Reshaping an antibody interface against a cation transporter domain

A lone phenylalanine projected from a helix of the target, a cation transporter dimerization domain-containing protein from Bacillaceae. Beside it lay a short loop and a second helix bearing acidic and basic patches.

Target sequence: YKDIIFANEGVKGLKDIRRRNYGNNEVIDVVILVDANLEITEAHDVASVVEKKMVEEQGVYEVHVHVEPKEA

Starting antibody Fv: VH: QVQLVQSGAEVKKPGSSVKVSCKASGGISNNNRISWVRQAPGQGLEWMGGIVLSEDYANYAQKFQGRVTITADESSAYMELSSLRSEDTAVYYCATRYSDQPFTGFHYWGQGTLVTVSS VL: DIQMTQSPSTLSASVGDRVTITCRASQNILYYLAWYQQKPGKAPNLLIYKASNLHTGVPSRFSGSGSGTEFTLTISSLQPDDLATYYCQQLVFLSTFGQGTKVEVK

Modelled complex:
Amino acid sequence: YKDIIFANEGVKGLKDIRRRNYGNNEVIDVVILVDANLEITEAHDVASVVEKKMVEEQGVYEVHVHVEPKEA
Amino acid sequence: QVQLVQSGAEVKKPGSSVKVSCKASGGISNNNRISWVRQAPGQGLEWMGGIVLSEDYANYAQKFQGRVTITADESSAYMELSSLRSEDTAVYYCATRYSDQPFTGFHYWGQGTLVTVSS
Amino acid sequence: DIQMTQSPSTLSASVGDRVTITCRASQNILYYLAWYQQKPGKAPNLLIYKASNLHTGVPSRFSGSGSGTEFTLTISSLQPDDLATYYCQQLVFLSTFGQGTKVEVK
């Protein structure tokens, strides 16, 4: 999963990743770290790209990406 | 201002490896991403990969996966390319952006390191 | 990988001409695109970021537009100093550059 998460230029770290199964479906929760000064729309774009690419590249049913600032 | 200073030119034989260094100074933080870009003679720019200085994890272009290793310490990044071929003859650049301006492209480029692969 | 395709590959123009260079992405990259200028023997210089924002110190005759999959770099009146190769770059996923557009006189 790190290959995909860090492939977005806005990602500065990975705080947590959790995997859950709901029947035959795998759901992933990811907490990523981004620049503290990202605009809200840019933070949403980072999360959306990571989510989309994880679904496409890893075949996971659903990914929930949570964004937090990376403190210096 | 940020300065990126690269190691000197190298001449290598096919099948060997090369390691290019990139030392960053002036206003850089360990949250900066250092990227590696190469350019073969007469050819375009080719992104190879990058690493956030504070992280142990590097990203690589698929073309170079398995042959390139990018590492970092607090202010330097290193790119090692193995199993060299004549097609790997190129100028290798390190580059970075302002740490506080995401998605702005690369503001700072190293001076370039010519790697020549010949038998 | 997200492929970036520039057109034309080479462009001949006279000083004073309006020059337009196109960059197409194989996937939606929103507006996360940069343009660079490179002169022989030099590292690239950033011109435009986030599709349309002029980097500090870049002459106002340069402009960028577009979003999604199609982007343009325009030089409103070509100057001798603008003779160079131009590259686009996507910054969304495993960054990639276009193949370049060389701008020549005549």

Every complex described here was modelled, and every outcome was predicted from those models rather than measured. Numbering runs sequentially along each chain, and antibody residues are marked heavy or light. Each trial was compared with the reference, the best design up to that point.

Trial 1 combined heavy R97Y + heavy F103R + light V92R. Heavy R97 had paired with target D35, heavy F103 had rested on target E9, G10 and V46, and light V92 had met target N8 and V49. Computed binding went down sharply. No reliable pose emerged, possibly because the arginines placed charge where nonpolar packing was needed.

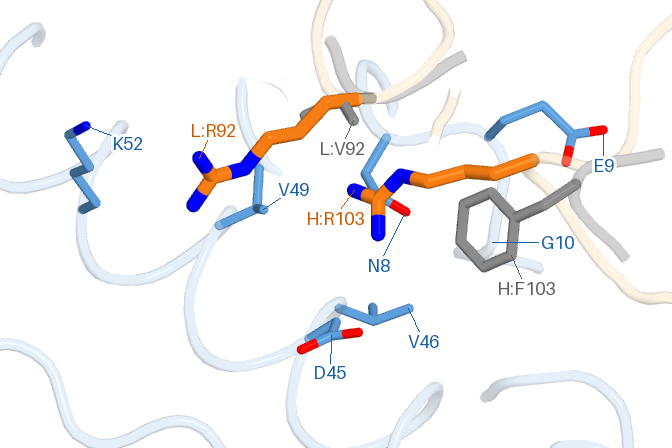
Heavy F103R + light V92R overlaid on the reference pose near target E9, V46 and V49, with old side chains gray, new ones orange and target residues blue. The close-ups each come from a single predicted structure, whose polar contacts are dashed; some don't hold up in repeat predictions, and the text doesn't count them.

Trial 2 made heavy Y57R + light F93Q. The tyrosine had lain against target K2, D3 and F6, and the phenylalanine against target I4, A7 and K53. Predicted binding was greatly reduced. The antibody could not be placed with confidence, suggesting that the first helix needed at least one of these rings.

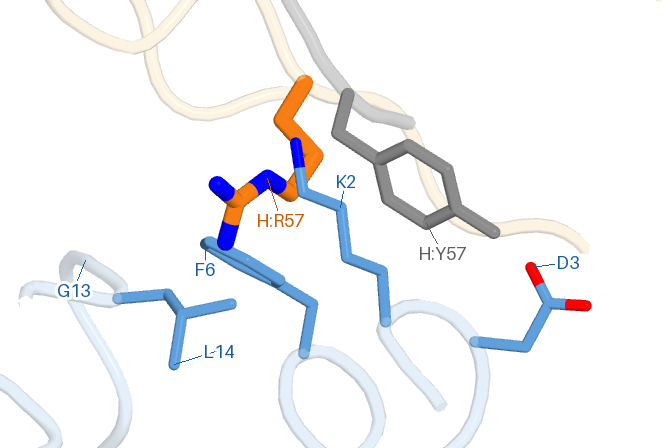
Heavy Y57R overlaid on the reference pose near target K2, D3 and F6.

Trial 3 tested heavy N59I + heavy D100Y + light F93K. The original residues had touched, respectively, target F6, target N37 and the patch around target A7. Computed binding fell steeply. The pose was too uncertain to assign contacts, though losing the light F93 ring may again have contributed.

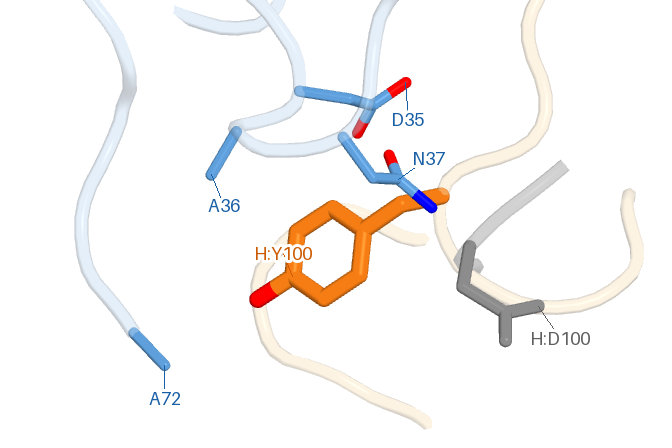
Heavy D100Y overlaid on the reference pose near target D35 and N37.

Trial 4 introduced light Y32N + light F93L. The tyrosine had hydrogen-bonded to target D45, while the phenylalanine had spanned target I4, A7 and K53. Predicted binding was much reduced, with no dependable pose. Keeping light position 93 hydrophobic was apparently insufficient when both rings were removed.

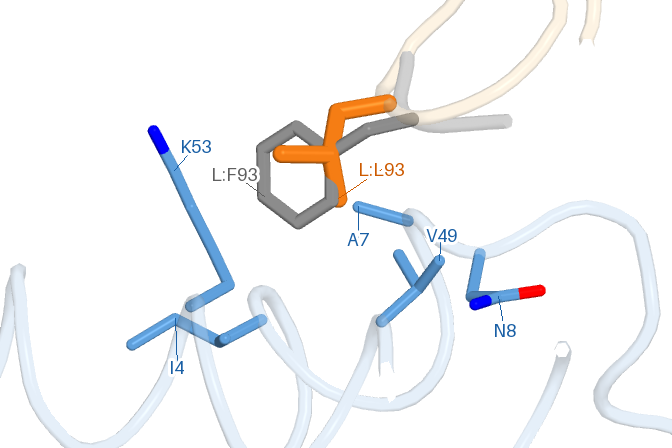
Light F93L beside target I4, A7 and K53.

Trial 5 paired heavy N59Q + light L94G, at residues that had contacted target F6 and A7, respectively. Predicted binding was essentially unchanged, and the reference stayed. The glutamine hydrogen-bonded to the backbone of target D3 and A7, while the glycine kept a backbone bond to A7 but lost the leucine's packing. Gains and losses may have cancelled.

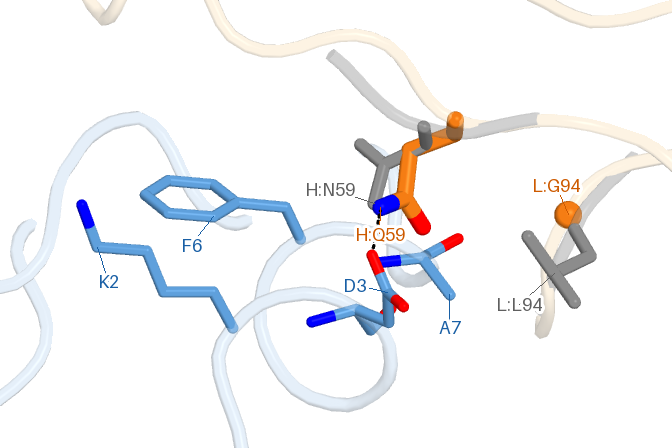
Heavy N59Q + light L94G near target D3, F6 and A7.

Trial 6 made heavy Y57F + heavy Y98E. Heavy Y57 had packed against target K2, D3 and F6 and hydrogen-bonded to D3, whereas heavy Y98 had no persistent contact. Computed binding went up, and this design became the reference. The phenylalanine kept the packing without the hydrogen bonds, and the glutamate found no steady partner. Perhaps the hydroxyl had not repaid the cost of shedding water, but the contacts did not establish which mutation helped.

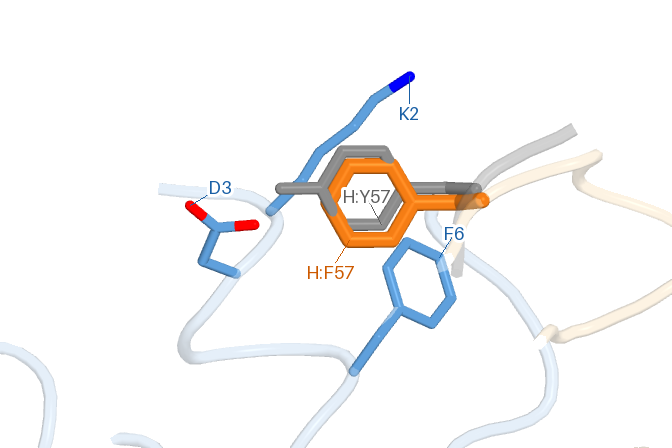
Heavy Y57F beside target K2, D3 and F6.

Trial 7 combined heavy F103Y + light Q27D + light Y31K. Heavy F103 had covered the target's N8–G10 loop, L38 and V46; light Q27 had hydrogen-bonded to target K53; and light Y31 had grazed target T41, E42 and D45. Predicted binding was improved, and all three were carried forward. The new tyrosine hydrogen-bonded to target N8 and, through its backbone, E9. The aspartate formed salt bridges with target K52 and K53 despite nearby E56, while the lysine made no lasting contact. Better charge matching was one plausible cause.

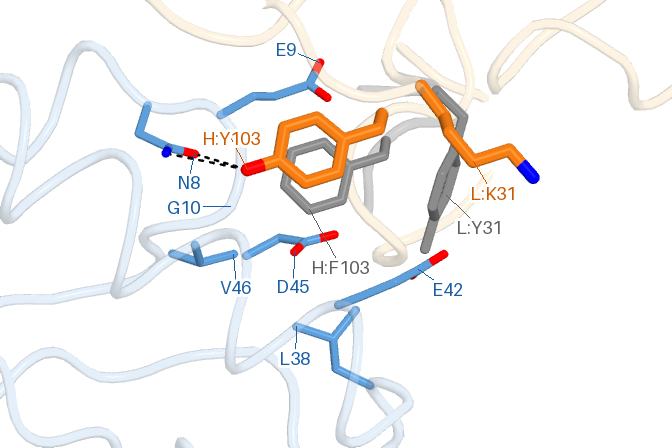
Heavy F103Y + light Y31K near target N8, E9, E42 and D45.

Trial 8 tested heavy N31Q + heavy F57E + heavy P102R. The asparagine had touched target K12, the phenylalanine target K2, D3 and F6, and the proline target G10 and L38. Computed binding dropped a long way. The glutamine reached target K70 and E71, the glutamate sat near target D3 without covering F6, and the arginine lost contact with target G10. Charge repulsion and poorer packing were likely causes.

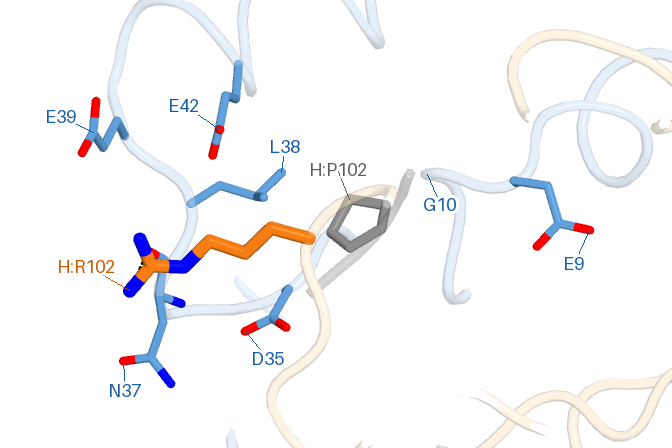
Heavy P102R near target G10, N37 and L38.

Trial 9 introduced heavy R97Y + heavy F106I + light N28H. In this reference, heavy R97 had formed a salt bridge with target E9, and the other two had only brushed target E9 and K52, respectively. Predicted binding was reduced. The tyrosine hydrogen-bonded to E9, probably a poor substitute for a charge pair, and neither other replacement held a contact.

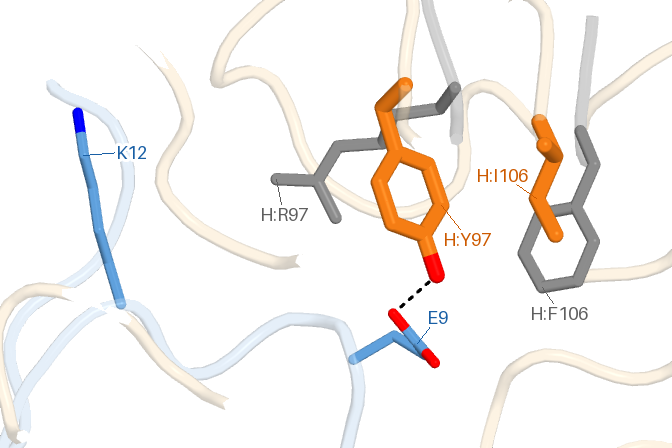
Heavy R97Y + heavy F106I near target E9 and K12.

Trial 10 made heavy Y103V + heavy F106L + light Y32Q. Heavy Y103 had engaged target N8–G10 and V46, heavy F106 had skimmed target E9, and light Y32 had bonded to target D45. Computed binding went far down. The valine reached only target G10, the leucine had no stable contact, and the glutamine lost target D45. The smaller side chains seemingly could not fill the space between loop and helix.

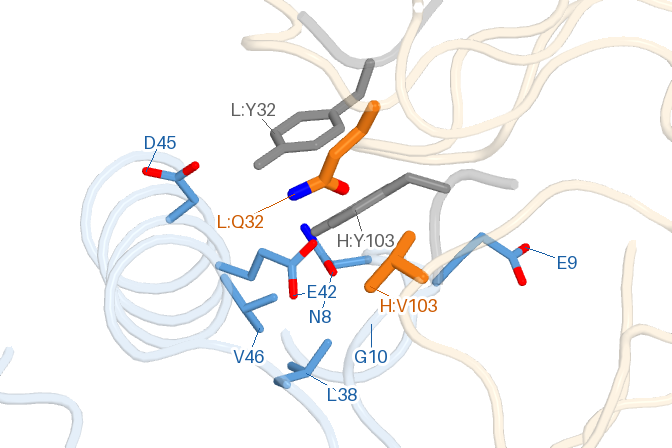
Heavy Y103V + light Y32Q near target G10, D45 and V46.

Trial 11 paired heavy F57Y + heavy R97K. The phenylalanine had covered target K2, D3 and F6, and the arginine had paired with target E9. The result was reduced predicted binding. The tyrosine regained its hydrogen bonds to D3, while the lysine touched E9 without a salt bridge and lay near target K12. Either the hydroxyl or the poorer charge arrangement could have been responsible.

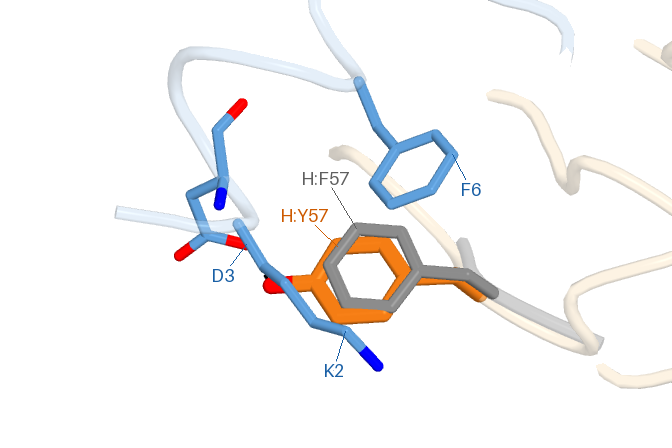
Heavy F57Y beside target K2, D3 and F6.

Trial 12 tested heavy D100G + heavy P102R. The aspartate had formed a salt bridge with target K12, and the proline had rested on target G10 and L38. Predicted binding was strongly reduced. The arginine paired with target D35 but approached the like-charged K12, the glycine scarcely reached the target, and heavy Y103 lost its backbone bond to target E9. Adding glycine and removing proline may have loosened CDR-H3.

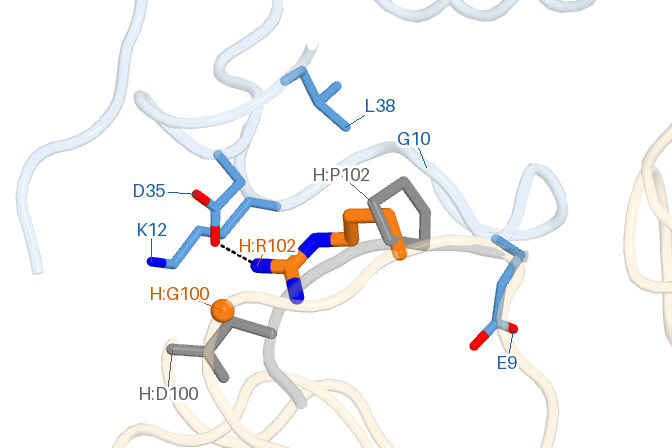
Heavy D100G + heavy P102R near target K12, D35 and L38.

Trial 13 combined heavy R33P + heavy R97K. Heavy R33 had hydrogen-bonded to the backbone of target F6, N8 and V11, and heavy R97 had paired with target E9. Computed binding fell sharply. The lysine kept the salt bridge this time, though still near target K12, while the proline held no contact. Losing the arginine's grip on the target backbone was probably the larger cost.

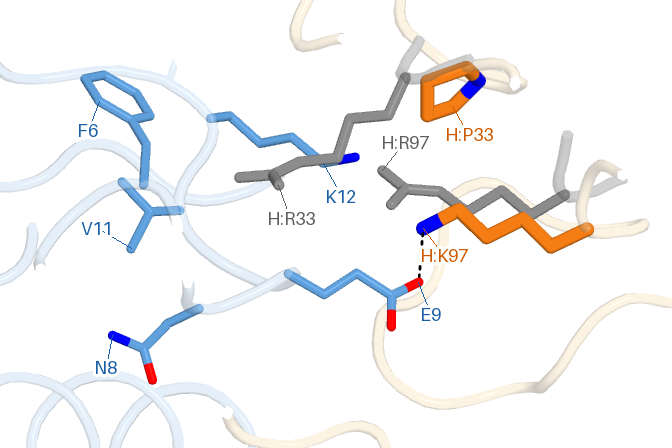
Heavy R33P + heavy R97K near target F6, N8, E9 and V11.

Trial 14 introduced heavy Y103F + light L91S. The tyrosine had hydrogen-bonded to target N8 and E9, and the leucine had only grazed E9. Computed binding went up, giving a new reference. The restored phenylalanine lost the N8 bond but kept the other contacts, and the serine settled against E9 with a backbone-to-backbone hydrogen bond. The smaller residue may have let CDR-L3 approach more closely, although neither mutation was tested alone.

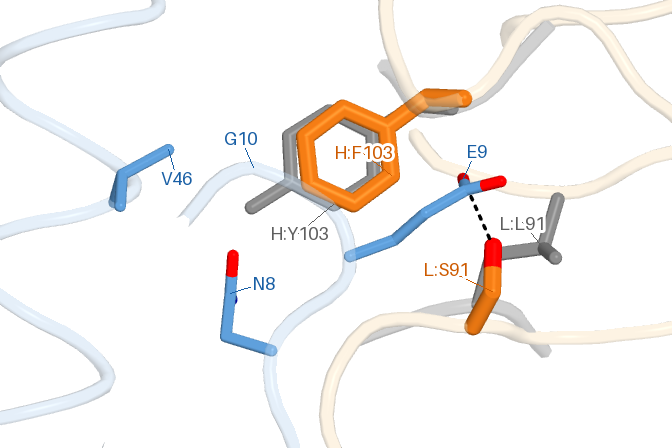
Heavy Y103F + light L91S near target N8, E9, G10 and V46.

Trial 15 made heavy A58L + light Y32R. The alanine had hardly touched target D3, whereas the tyrosine had lain against target E42 and hydrogen-bonded to D45. Predicted binding was greatly reduced. The leucine found no steady partner, the arginine merely skimmed the acidic patch, and light K31 and S91 lost their bonds to target E42 and E9, respectively. Opposite charge apparently could not replace the ring's fit.

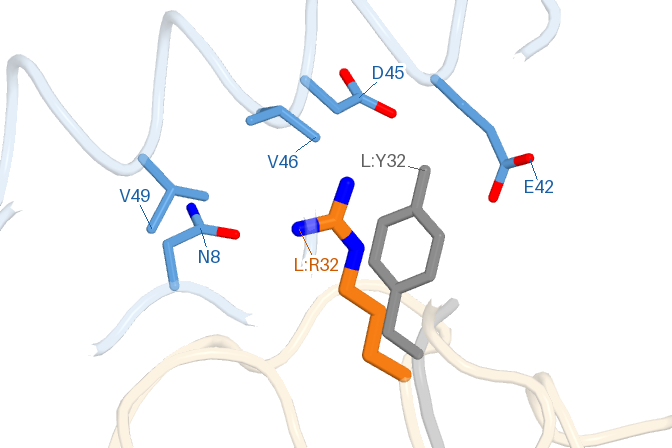
Light Y32R near target E42, D45 and V46.

The best design came from trial 14, with predicted binding greatly improved over the start. It carried heavy Y57F + heavy Y98E + light Q27D + light Y31K + light L91S.

Final sequence: VH: QVQLVQSGAEVKKPGSSVKVSCKASGGISNNNRISWVRQAPGQGLEWMGGIVLSEDFANYAQKFQGRVTITADESSAYMELSSLRSEDTAVYYCATRESDQPFTGFHYWGQGTLVTVSS VL: DIQMTQSPSTLSASVGDRVTITCRASDNILKYLAWYQQKPGKAPNLLIYKASNLHTGVPSRFSGSGSGTEFTLTISSLQPDDLATYYCQQSVFLSTFGQGTKVEVK

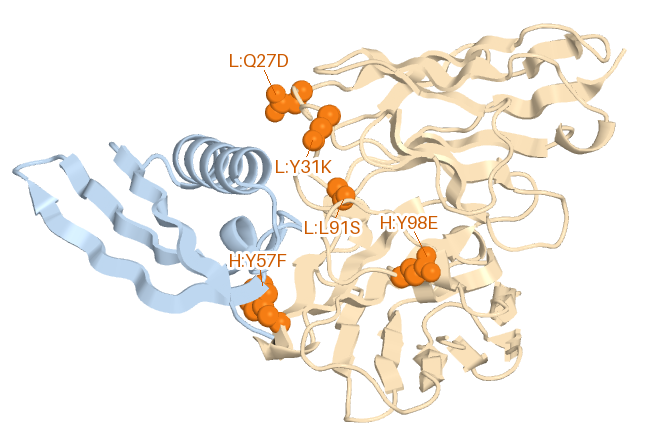
The final complex, with the target pale blue, the antibody pale orange and side chains that differ from the start as orange spheres.

The predictions favored aromatic rings at four places: heavy 57 against target F6, heavy 103 between target G10 and V46, light 32 on target D45, and light 93 against target I4 and A7. Around the target's E9 loop, they favored arginine at heavy 33 to bond with the backbone, arginine at heavy 97 to pair with the charge, proline at heavy 102 and a small serine at light 91. Along the second helix, they favored complementary charges, with light D27 facing target K52 and K53, and light K31 and K50 facing target E42.

Designs that traded those rings for charged or smaller side chains, replaced either arginine, or put arginine at heavy 102 all had reduced predicted binding. Because the mutations always came in groups, these preferences for individual positions remained inferences.